User: How can an antibody grip a loop-rich surface that mixes charges, exposed backbone and small nonpolar patches? The target is a bacterial MaoC-like domain-containing protein.

Target: MSLNASDLKEGTTHSARLVEDLKRTQIVQYAGSSGDYNPIHTDELFATQAAGYPGVFAHGMLTMGMTGKMLTDYVGDGRLTKFGVRFTNQVWPGDDLDSTATFENMEDVDGETLANFEVTTINQDGAVVLKGYAQARVD

Starting antibody Fv: VH: QVQLLESGAVLARPGTSVKISCKASGFTFTEYILHWVKQRPGQGLEWIGGNLALLGKTMYDPKFQGRVTITADTSTSTVFMELSSLRSEDTAVYYCARGLRRRFAYWGQGTLVTVSS VL: DIQMTQSPSSLSASVGDRVTITCKASQDISDFLSWYQQKPEKAPKSLIYYADRLADGVPSRFSGSGSGTDYTLTISSLQPEDFATYYCLQQKSRPYTFGGGTKVEIK

The predicted pose of the binder on its target:
């Protein structure tokens, strides 16, 4: 369950569906597991009436966590050495999310081959909700 | 200031091809699906397909696949629709649209394509 | 493919009337239903999304309701500018499909 350097060339991509019809309860479950109880994510009345949002939305870190699961499924457990993101749009209840890792290049560091990827997560409208990079050991 | 500006009306003969365009501004072109929607005179709306330039991904309603080609030019922020082997039932207004939160929030003005002998 | 059955196909109403338009999906669409208004020779305009959320700038006399397969657009007190054709759209799954439309005419 590991990615081989011989399978990676310029333009190689890996994509996965992260979630269909993201539920408010998934957001609440993440609030519990993360300890981030900000009511903009969990309380519709607060989000709309006090904070001025159209409704509750997902923690950015929930989206990052789902994207990270795609990456670890792709490269293998314990192989991901860097993962950094910027959140570019809110993720709403009802969204479908898809994530893509695009191979960019490799580097050799201390006898290890490290593959570098561009990472993008989009919603059903094609809007980018997360953009970043990943690095992983490959065989 | 999202804007979608479509190309002008086209008169075409049956059996030929037409390519129409939709120039986008006011948003990052590559990071949204641009859709095409057909409306025959006096009829309802039909989704044709769309393009997501960021990923080079194109999607179609199967009813149109084979005769419709949707492409994009990122240097001009323009999505295209080419319809081949034109028939009389292809006479319609063709709209481009951009989605937002599961709705077509932005629409072009429409391009009339008329197919006549 | 998800079929959208919209009814009625047309109706006549007077200013001030309450108008209801329905869309029925052939399968559950999880409230991924939007409503559009179209006036002659104009592009459609978004009214409602997620079945019951008003788009920006849409008057509060418009409302949406429903769930699962059955959805309704309501205009609580019809105004002269509301005479138009109305369409629903499902975006649960591709291909995205519109209802057949409802033409609202002045009586």
């Amino acid at each position: 369950m590991s990615l081989n350097a011989s399978d990676l060339k310029e333009g190689t991509t890996h994509s996965a569906r992260l979630v269909e019809d993201l539920k408010r309860t998934q957001i609440v479950q993440y609030a519990g597991s993360s300890g981030d109880y900000n009511p903009i994510h969990t309380d519709e009345l607060f989000a709309t009436q006090a904070a001025g949002y159209p409704g509750v939305f997902a923690h950015g870190m929930l989206t990052m966590g789902m994207t990270g699961k795609m990456l670890t499924d792709y490269v293998g457990d314990g192989r991901l050495t860097k993962f950094g993101v910027r959140f570019t749009n809110q993720v709403w209840p009802g969204d479908d999310l898809d994530s893509t890792a695009t191979f960019e290049n490799m580097e050799d560091v201390d006898g290890e081959t490290l593959a570098n990827f561009e990472v993008t997560t989009i919603n059903q409208d094609g809007a980018v909700v997360l953009k970043g990079y990943a690095q992983a050991r490959v065989d | 200031q999202v804007q979608l500006l479509e190309s002008g009306a086209v008169l075409a003969r049956p059996g030929t091809s037409v390519k129409i365009s939709c120039k986008a501004s006011g948003f990052t072109f590559t990071e949204y699906i641009l859709h095409w929607v057909k409306q025959r005179p006096g009829q309802g709306l039909e989704w044709i397909g769309g393009n997501l330039a960021l990923l080079g991904k194109t999607m179609y309603d199967p009813k149109f696949q084979g005769r419709v080609t949707i492409t994009a030019d990122t240097s001009t922020s323009t999505v295209f629709m080419e319809l081949s082997s034109l028939r009389s039932e292809d006479t319609a207004v063709y709209y481009c649209a951009r989605g937002l939160r599961r709705r077509f929030a932005y629409w072009g003005q429409g391009t009339l394509v008329t197919v006549s002998s | 493919d998800i079929q959208m059955t919209q009814s009625p196909s047309s109706l006549s109403a007077s200013v001030g009337d309450r108008v209801t338009i329905t869309c029925k999906a052939s399968q559950d669409i999880s409230d991924f239903l939007s409503w559009y208004q179209q006036k002659p020779e104009k592009a459609p305009k978004s009214l409602i999304y997620y079945a019951d959320r008003l788009a920006d700038g849409v008057p509060s006399r418009f409302s949406g309701s429903g769930s699962g397969t059955d959805y309704t657009l309501t205009i609580s007190s019809l105004q002269p500018e509301d005479f138009a054709t109305y369409y629903c759209l499902q975006q649960k799954s591709r291909p995205y499909t519109f209802g057949g439309g409802t033409k609202v005419e002045i009586k």

Expert: It must replace the water around polar groups with suitable partners while fitting the nonpolar patches. All structures and outcomes here are computed, so real binding may differ. Numbering runs sequentially along each chain; antibody residues are marked heavy or light.

User: What does the first round, heavy p.Arg102Phe + light p.Tyr96Leu, do?

Expert: It underperforms badly in silico. In CDR-H3, heavy Arg102 forms a salt bridge with target Asp96 and hydrogen-bonds to target Gly94's backbone, neither of which a phenyl ring can do. Light Tyr96 only grazes target Gln124. The variant has no reliable placement.

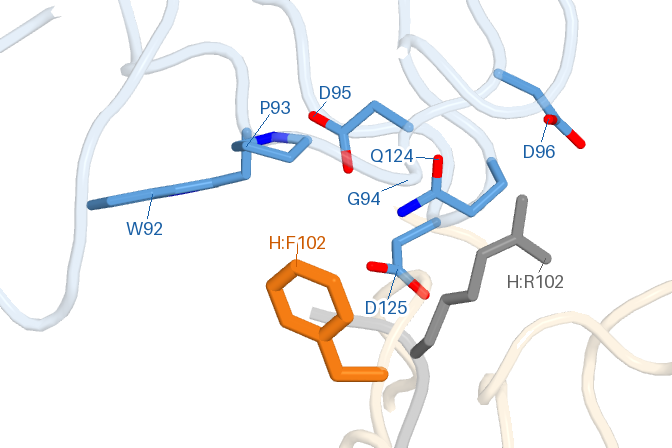
Heavy p.Arg102Phe overlaid on the earlier pose near target Gly94 and Asp96, with the old side chain gray, the new orange and the target blue. Throughout, dashed lines are the polar contacts of just the one model drawn; the discussion ignores those that don't recur across predictions.

User: And heavy p.Leu52Ile + light p.Phe32Asp?

Expert: That comes out far behind in the prediction. Heavy Leu52 rests on target Gly126, and light Phe32 on target Asp21 and Gly94. Aspartate might repel Asp21, but the new arrangement is uncertain.

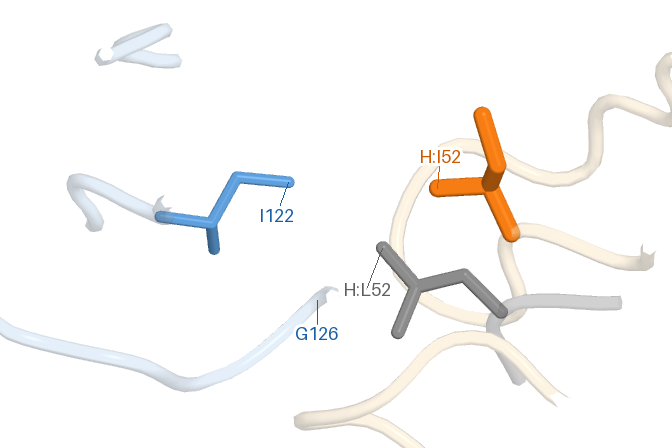
Heavy p.Leu52Ile near target Ile122 and Gly126.

User: What about heavy p.Gly99Arg + light p.Arg53Trp?

Expert: Expected affinity drops sharply, and no dependable pose emerges. Arginine may crowd heavy position 99 beside target Asp125, while tryptophan cannot reproduce light Arg53's salt bridge to target Glu44.

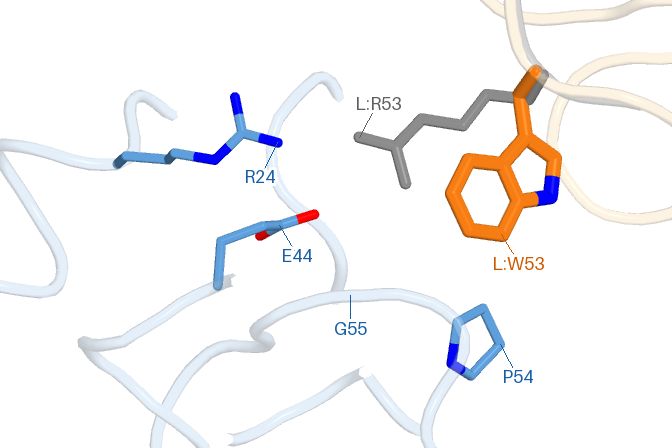
Light p.Arg53Trp overlaid on the earlier pose near target Arg24, Glu44 and Pro54.

User: Heavy p.Glu31Val + light p.Phe32Tyr?

Expert: This pair underperforms severely in silico, with its docking unresolved. Valine lacks the charge that pairs heavy Glu31, in CDR-H1, with target Lys131, though the added light-chain hydroxyl could also matter.

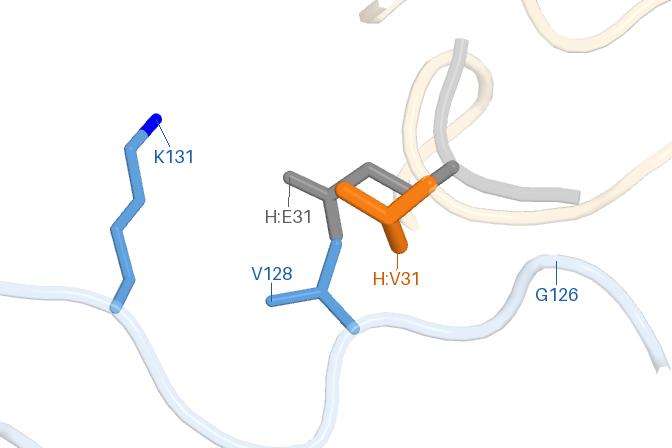
Heavy p.Glu31Val near target Val128 and Lys131.

User: How does heavy p.Tyr32Arg + heavy p.Leu55Tyr fare?

Expert: It comes out ahead in the prediction and becomes the best design so far. Heavy Arg32 keeps tyrosine's contact with target Ala127. In CDR-H2, heavy Tyr55 retains leucine's contact with target Thr100, hydrogen-bonds to it and reaches target Ile122. That wider coverage plausibly helps, although heavy Arg102 loses its backbone hydrogen bond to target Asp125.

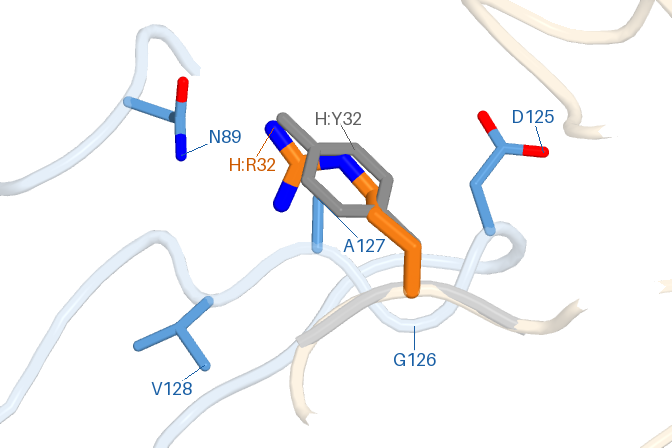
Heavy p.Tyr32Arg near target Gly126 and Ala127.

User: From there, heavy p.Ile33Gly + light p.Arg53Leu?

Expert: They are expected to reduce affinity greatly, and the complex is left undefined. Glycine removes the side chain lying against target Asp125 and Gly126. Leucine removes a positive charge near target Arg24, but any relief appears insufficient.

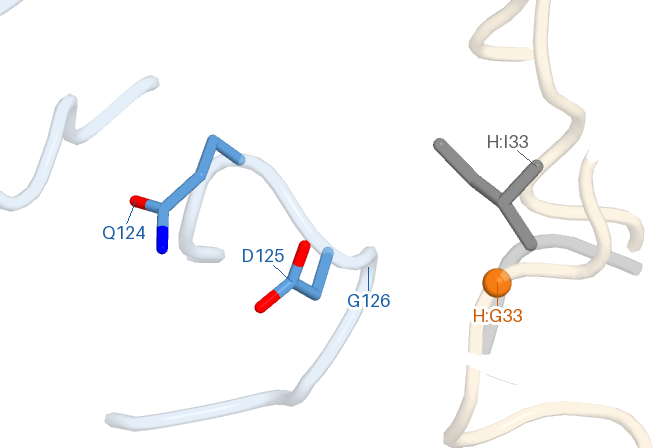
Heavy p.Ile33Gly near target Asp125 and Gly126.

User: Heavy p.Glu31Asp + heavy p.Tyr55Asp?

Expert: The design underperforms in silico. The shorter heavy Asp31 loses the salt bridge to target Lys131, despite gaining a backbone hydrogen bond with target Ala127. Heavy Asp55 gives up the ring's contacts with target Thr100 and Ile122.

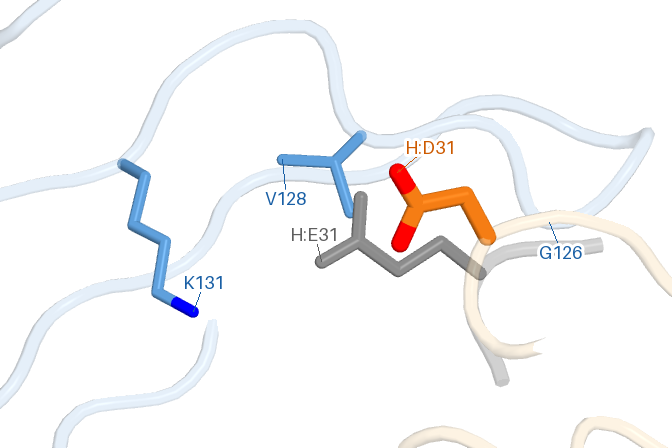
Heavy p.Glu31Asp near target Val128 and Lys131.

User: What follows from heavy p.Arg101Ile + heavy p.Arg102Lys?

Expert: A large predicted loss, without a trustworthy pose. Heavy Arg101 lies against target Trp92. Lysine keeps position 102 positive but lacks the broad guanidinium group, which may be needed to engage target Gly94 and Asp96 together.

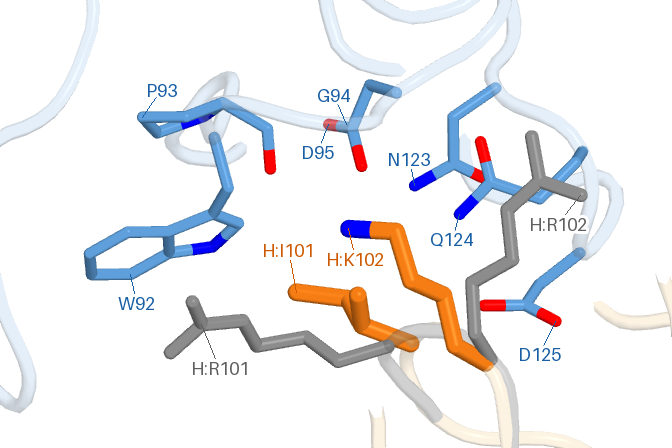
Heavy p.Arg101Ile + heavy p.Arg102Lys overlaid on the earlier pose near target Trp92, Gly94 and Asp125.

User: And heavy p.Tyr55Ile + heavy p.Arg102Tyr?

Expert: The prediction puts it far behind and cannot settle its position. Isoleucine removes the ring over target Thr100 and Ile122, and tyrosine offers no positive charge to target Asp96.

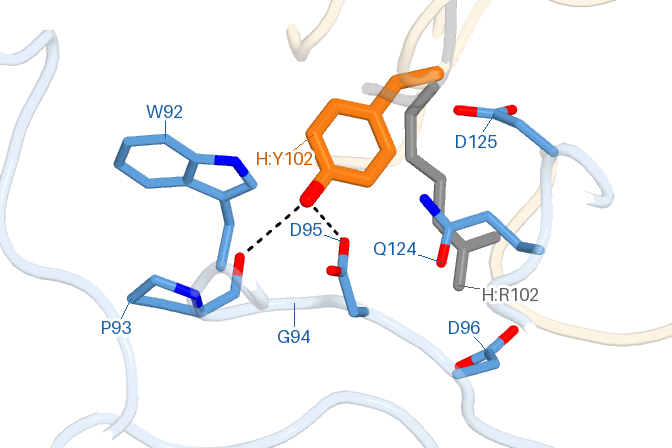
Heavy p.Arg102Tyr near target Gly94 and Asp96.

User: Heavy p.Leu54Gln + light p.Tyr50Val?

Expert: Together they underperform markedly in silico, with no credible docking. Heavy Leu54 only brushes target Thr120, Ile122 and Val128, as light Tyr50 does target Pro93 and Gly94. Such faint contacts don't explain the loss.

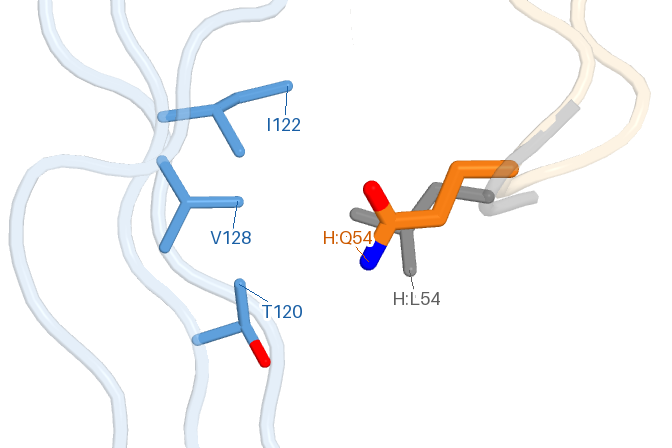
Heavy p.Leu54Gln near target Thr120, Ile122 and Val128.

User: What about heavy p.Gly56Asp + heavy p.Leu100Asp?

Expert: These are expected to enhance affinity, and both carry forward. Heavy position 56 stays clear of the target, and position 100 still just skims target Asp125. Elsewhere, heavy Arg102 regains its backbone hydrogen bond to Asp125, and light Tyr50 gains a hydrogen bond to target Asp95, suggesting an indirect effect.

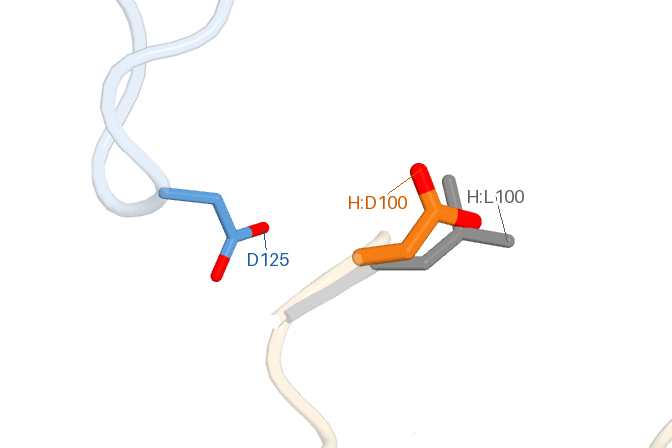
Heavy p.Leu100Asp near target Asp125.

User: Next, heavy p.Leu52Ile + heavy p.Arg101Tyr?

Expert: It lands far behind the best design so far in the prediction. Heavy Ile52 loses target Gly126, while heavy Tyr101 keeps target Trp92 but loses Pro54. Heavy Glu31's salt bridge also goes, and heavy Asp100 approaches the like-charged target Asp125, suggesting a shifted fit.

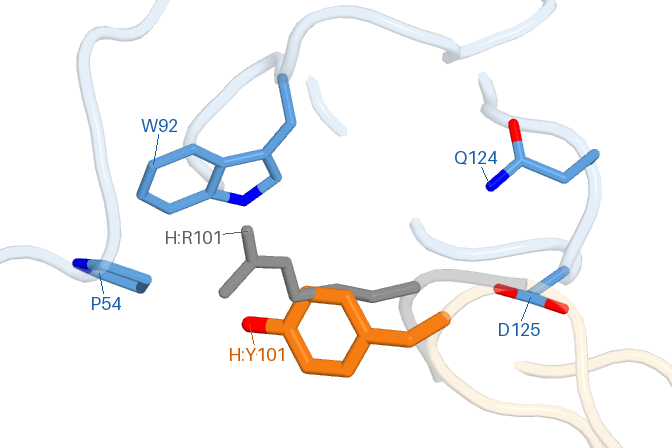
Heavy p.Arg101Tyr near target Pro54 and Trp92.

User: Heavy p.Leu54Tyr + heavy p.Arg102Gly?

Expert: Predicted affinity falls steeply, and the pose is indeterminate. Glycine strips away the side chain linking target Gly94 and Asp96, while tyrosine adds bulk near target Ile122.

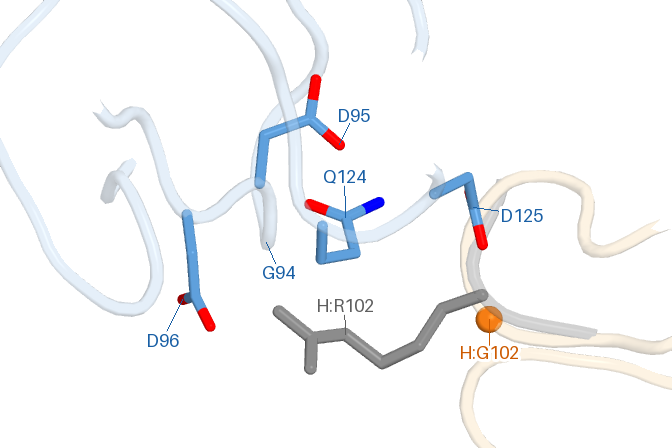
Heavy p.Arg102Gly overlaid on the earlier pose near target Gly94 and Asp96.

User: How about heavy p.Gly99Lys + heavy p.Arg101Glu?

Expert: It greatly underperforms in silico, with no clear docking. Lysine may crowd CDR-H3, and glutamate replaces the arginine against target Pro54 and Trp92 with a negative charge near target Asp125.

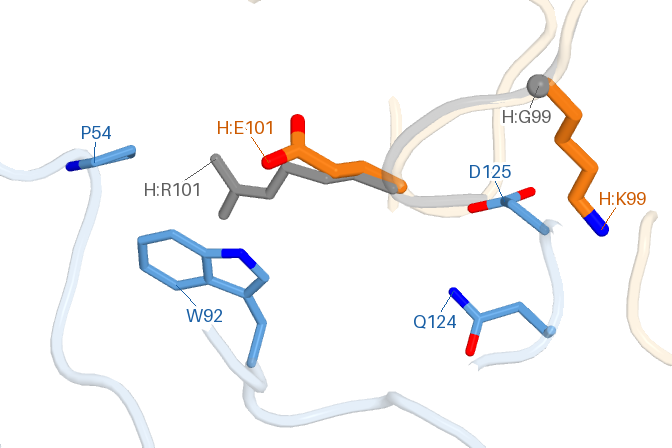
Heavy p.Gly99Lys + heavy p.Arg101Glu overlaid on the earlier pose near target Trp92 and Asp125.

User: And heavy p.Leu52Glu + light p.Phe32Arg?

Expert: This comes out behind in the prediction. Heavy Glu52 loses target Gly126; light Arg32 touches target Asp21 without a salt bridge and loses Gly94. Heavy Glu31 also parts from target Lys131, and heavy Tyr55 from target Ile122.

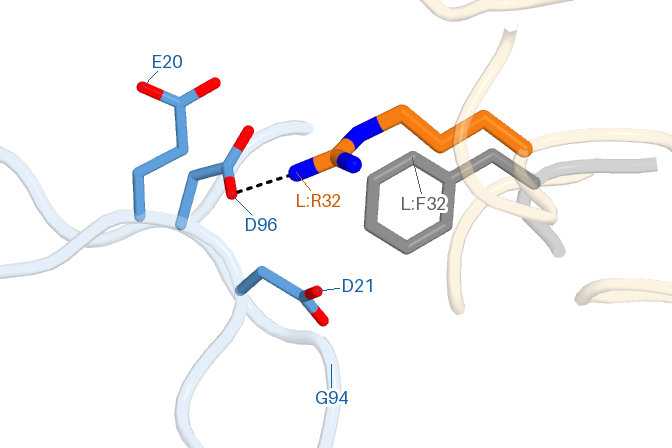
Light p.Phe32Arg near target Asp21 and Gly94.

User: Heavy p.Tyr55Phe + light p.Tyr50Lys?

Expert: They perform about level in silico and are not kept. Heavy Phe55 holds target Thr100 and Ile122 and adds Thr120, suggesting the hydroxyl is dispensable. Light Lys50 loses the hydrogen bond to target Asp95 and loosens contact with Gly94, so opposing effects may cancel.

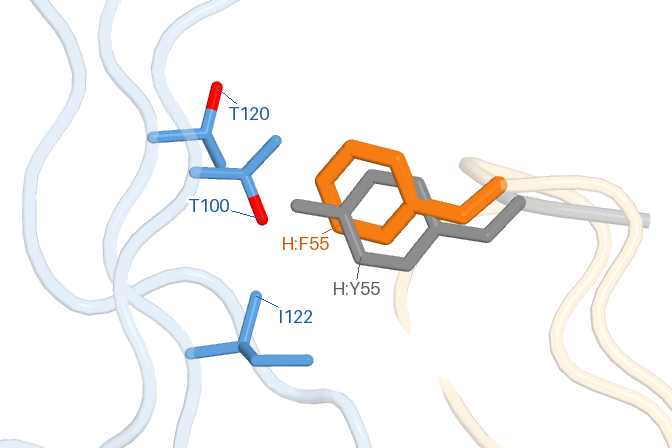
Heavy p.Tyr55Phe near target Thr100, Thr120 and Ile122.

User: What of heavy p.Thr28Ile + light p.Phe32His?

Expert: The pair outperforms the best design so far in silico and is kept. Heavy position 28 has no lasting target contact either way. Light His32 keeps target Gly94 but leaves Asp21, while light Tyr50 trades its hydrogen bond to target Asp95 for contact with Pro93. These shifts don't clearly explain the gain.

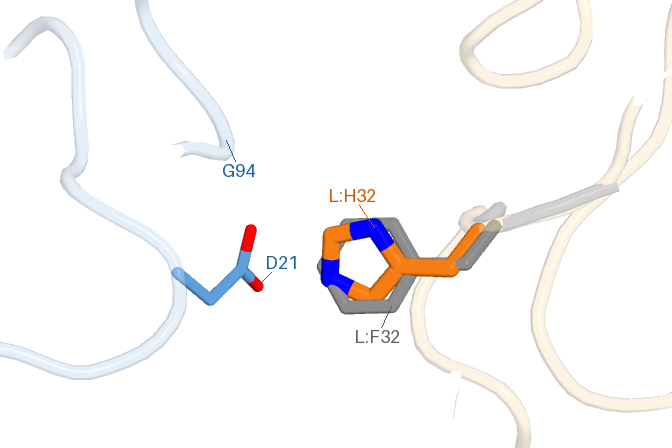
Light p.Phe32His near target Asp21 and Gly94.

User: Which design is best overall?

Expert: The one combining heavy p.Thr28Ile + p.Tyr32Arg + p.Leu55Tyr + p.Gly56Asp + p.Leu100Asp with light p.Phe32His. It comes out far ahead of the start in the prediction, with a confidently modelled interface.

Final sequences: VH: QVQLLESGAVLARPGTSVKISCKASGFIFTERILHWVKQRPGQGLEWIGGNLALYDKTMYDPKFQGRVTITADTSTSTVFMELSSLRSEDTAVYYCARGDRRRFAYWGQGTLVTVSS VL: DIQMTQSPSSLSASVGDRVTITCKASQDISDHLSWYQQKPEKAPKSLIYYADRLADGVPSRFSGSGSGTDYTLTISSLQPEDFATYYCLQQKSRPYTFGGGTKVEIK

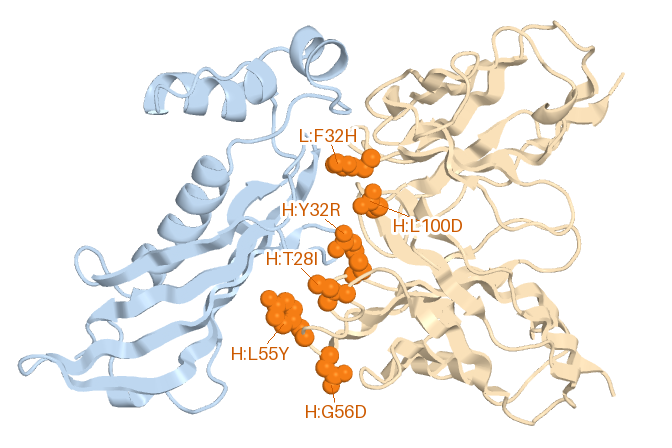
The final complex, with the target pale blue, the antibody pale orange and side chains differing from the start as orange spheres.

User: So what does this target want from a binder?

Expert: Every edit comes paired, so individual preferences are inferences. The predictions favor arginine at heavy 102, linking target Gly94 and Asp96, and at heavy 101, against target Pro54 and Trp92. The backbones of both, and of heavy Ile33, hydrogen-bond to target Asp125.

Around that core, they favor glutamate at heavy 31 to reach target Lys131, leucine at heavy 52 against target Gly126, and an aromatic ring at heavy 55 over target Ile122. Light His32 and Tyr50 cover target Gly94, though light Tyr50 appears more replaceable.

They disfavor replacing either CDR-H3 arginine, shortening heavy Glu31, stripping heavy Ile33's side chain or putting long basic residues at heavy Gly99. Variants replacing heavy Leu54 or light Arg53 also fare poorly, so a faint contact or a nearby like charge is not enough reason to change a residue.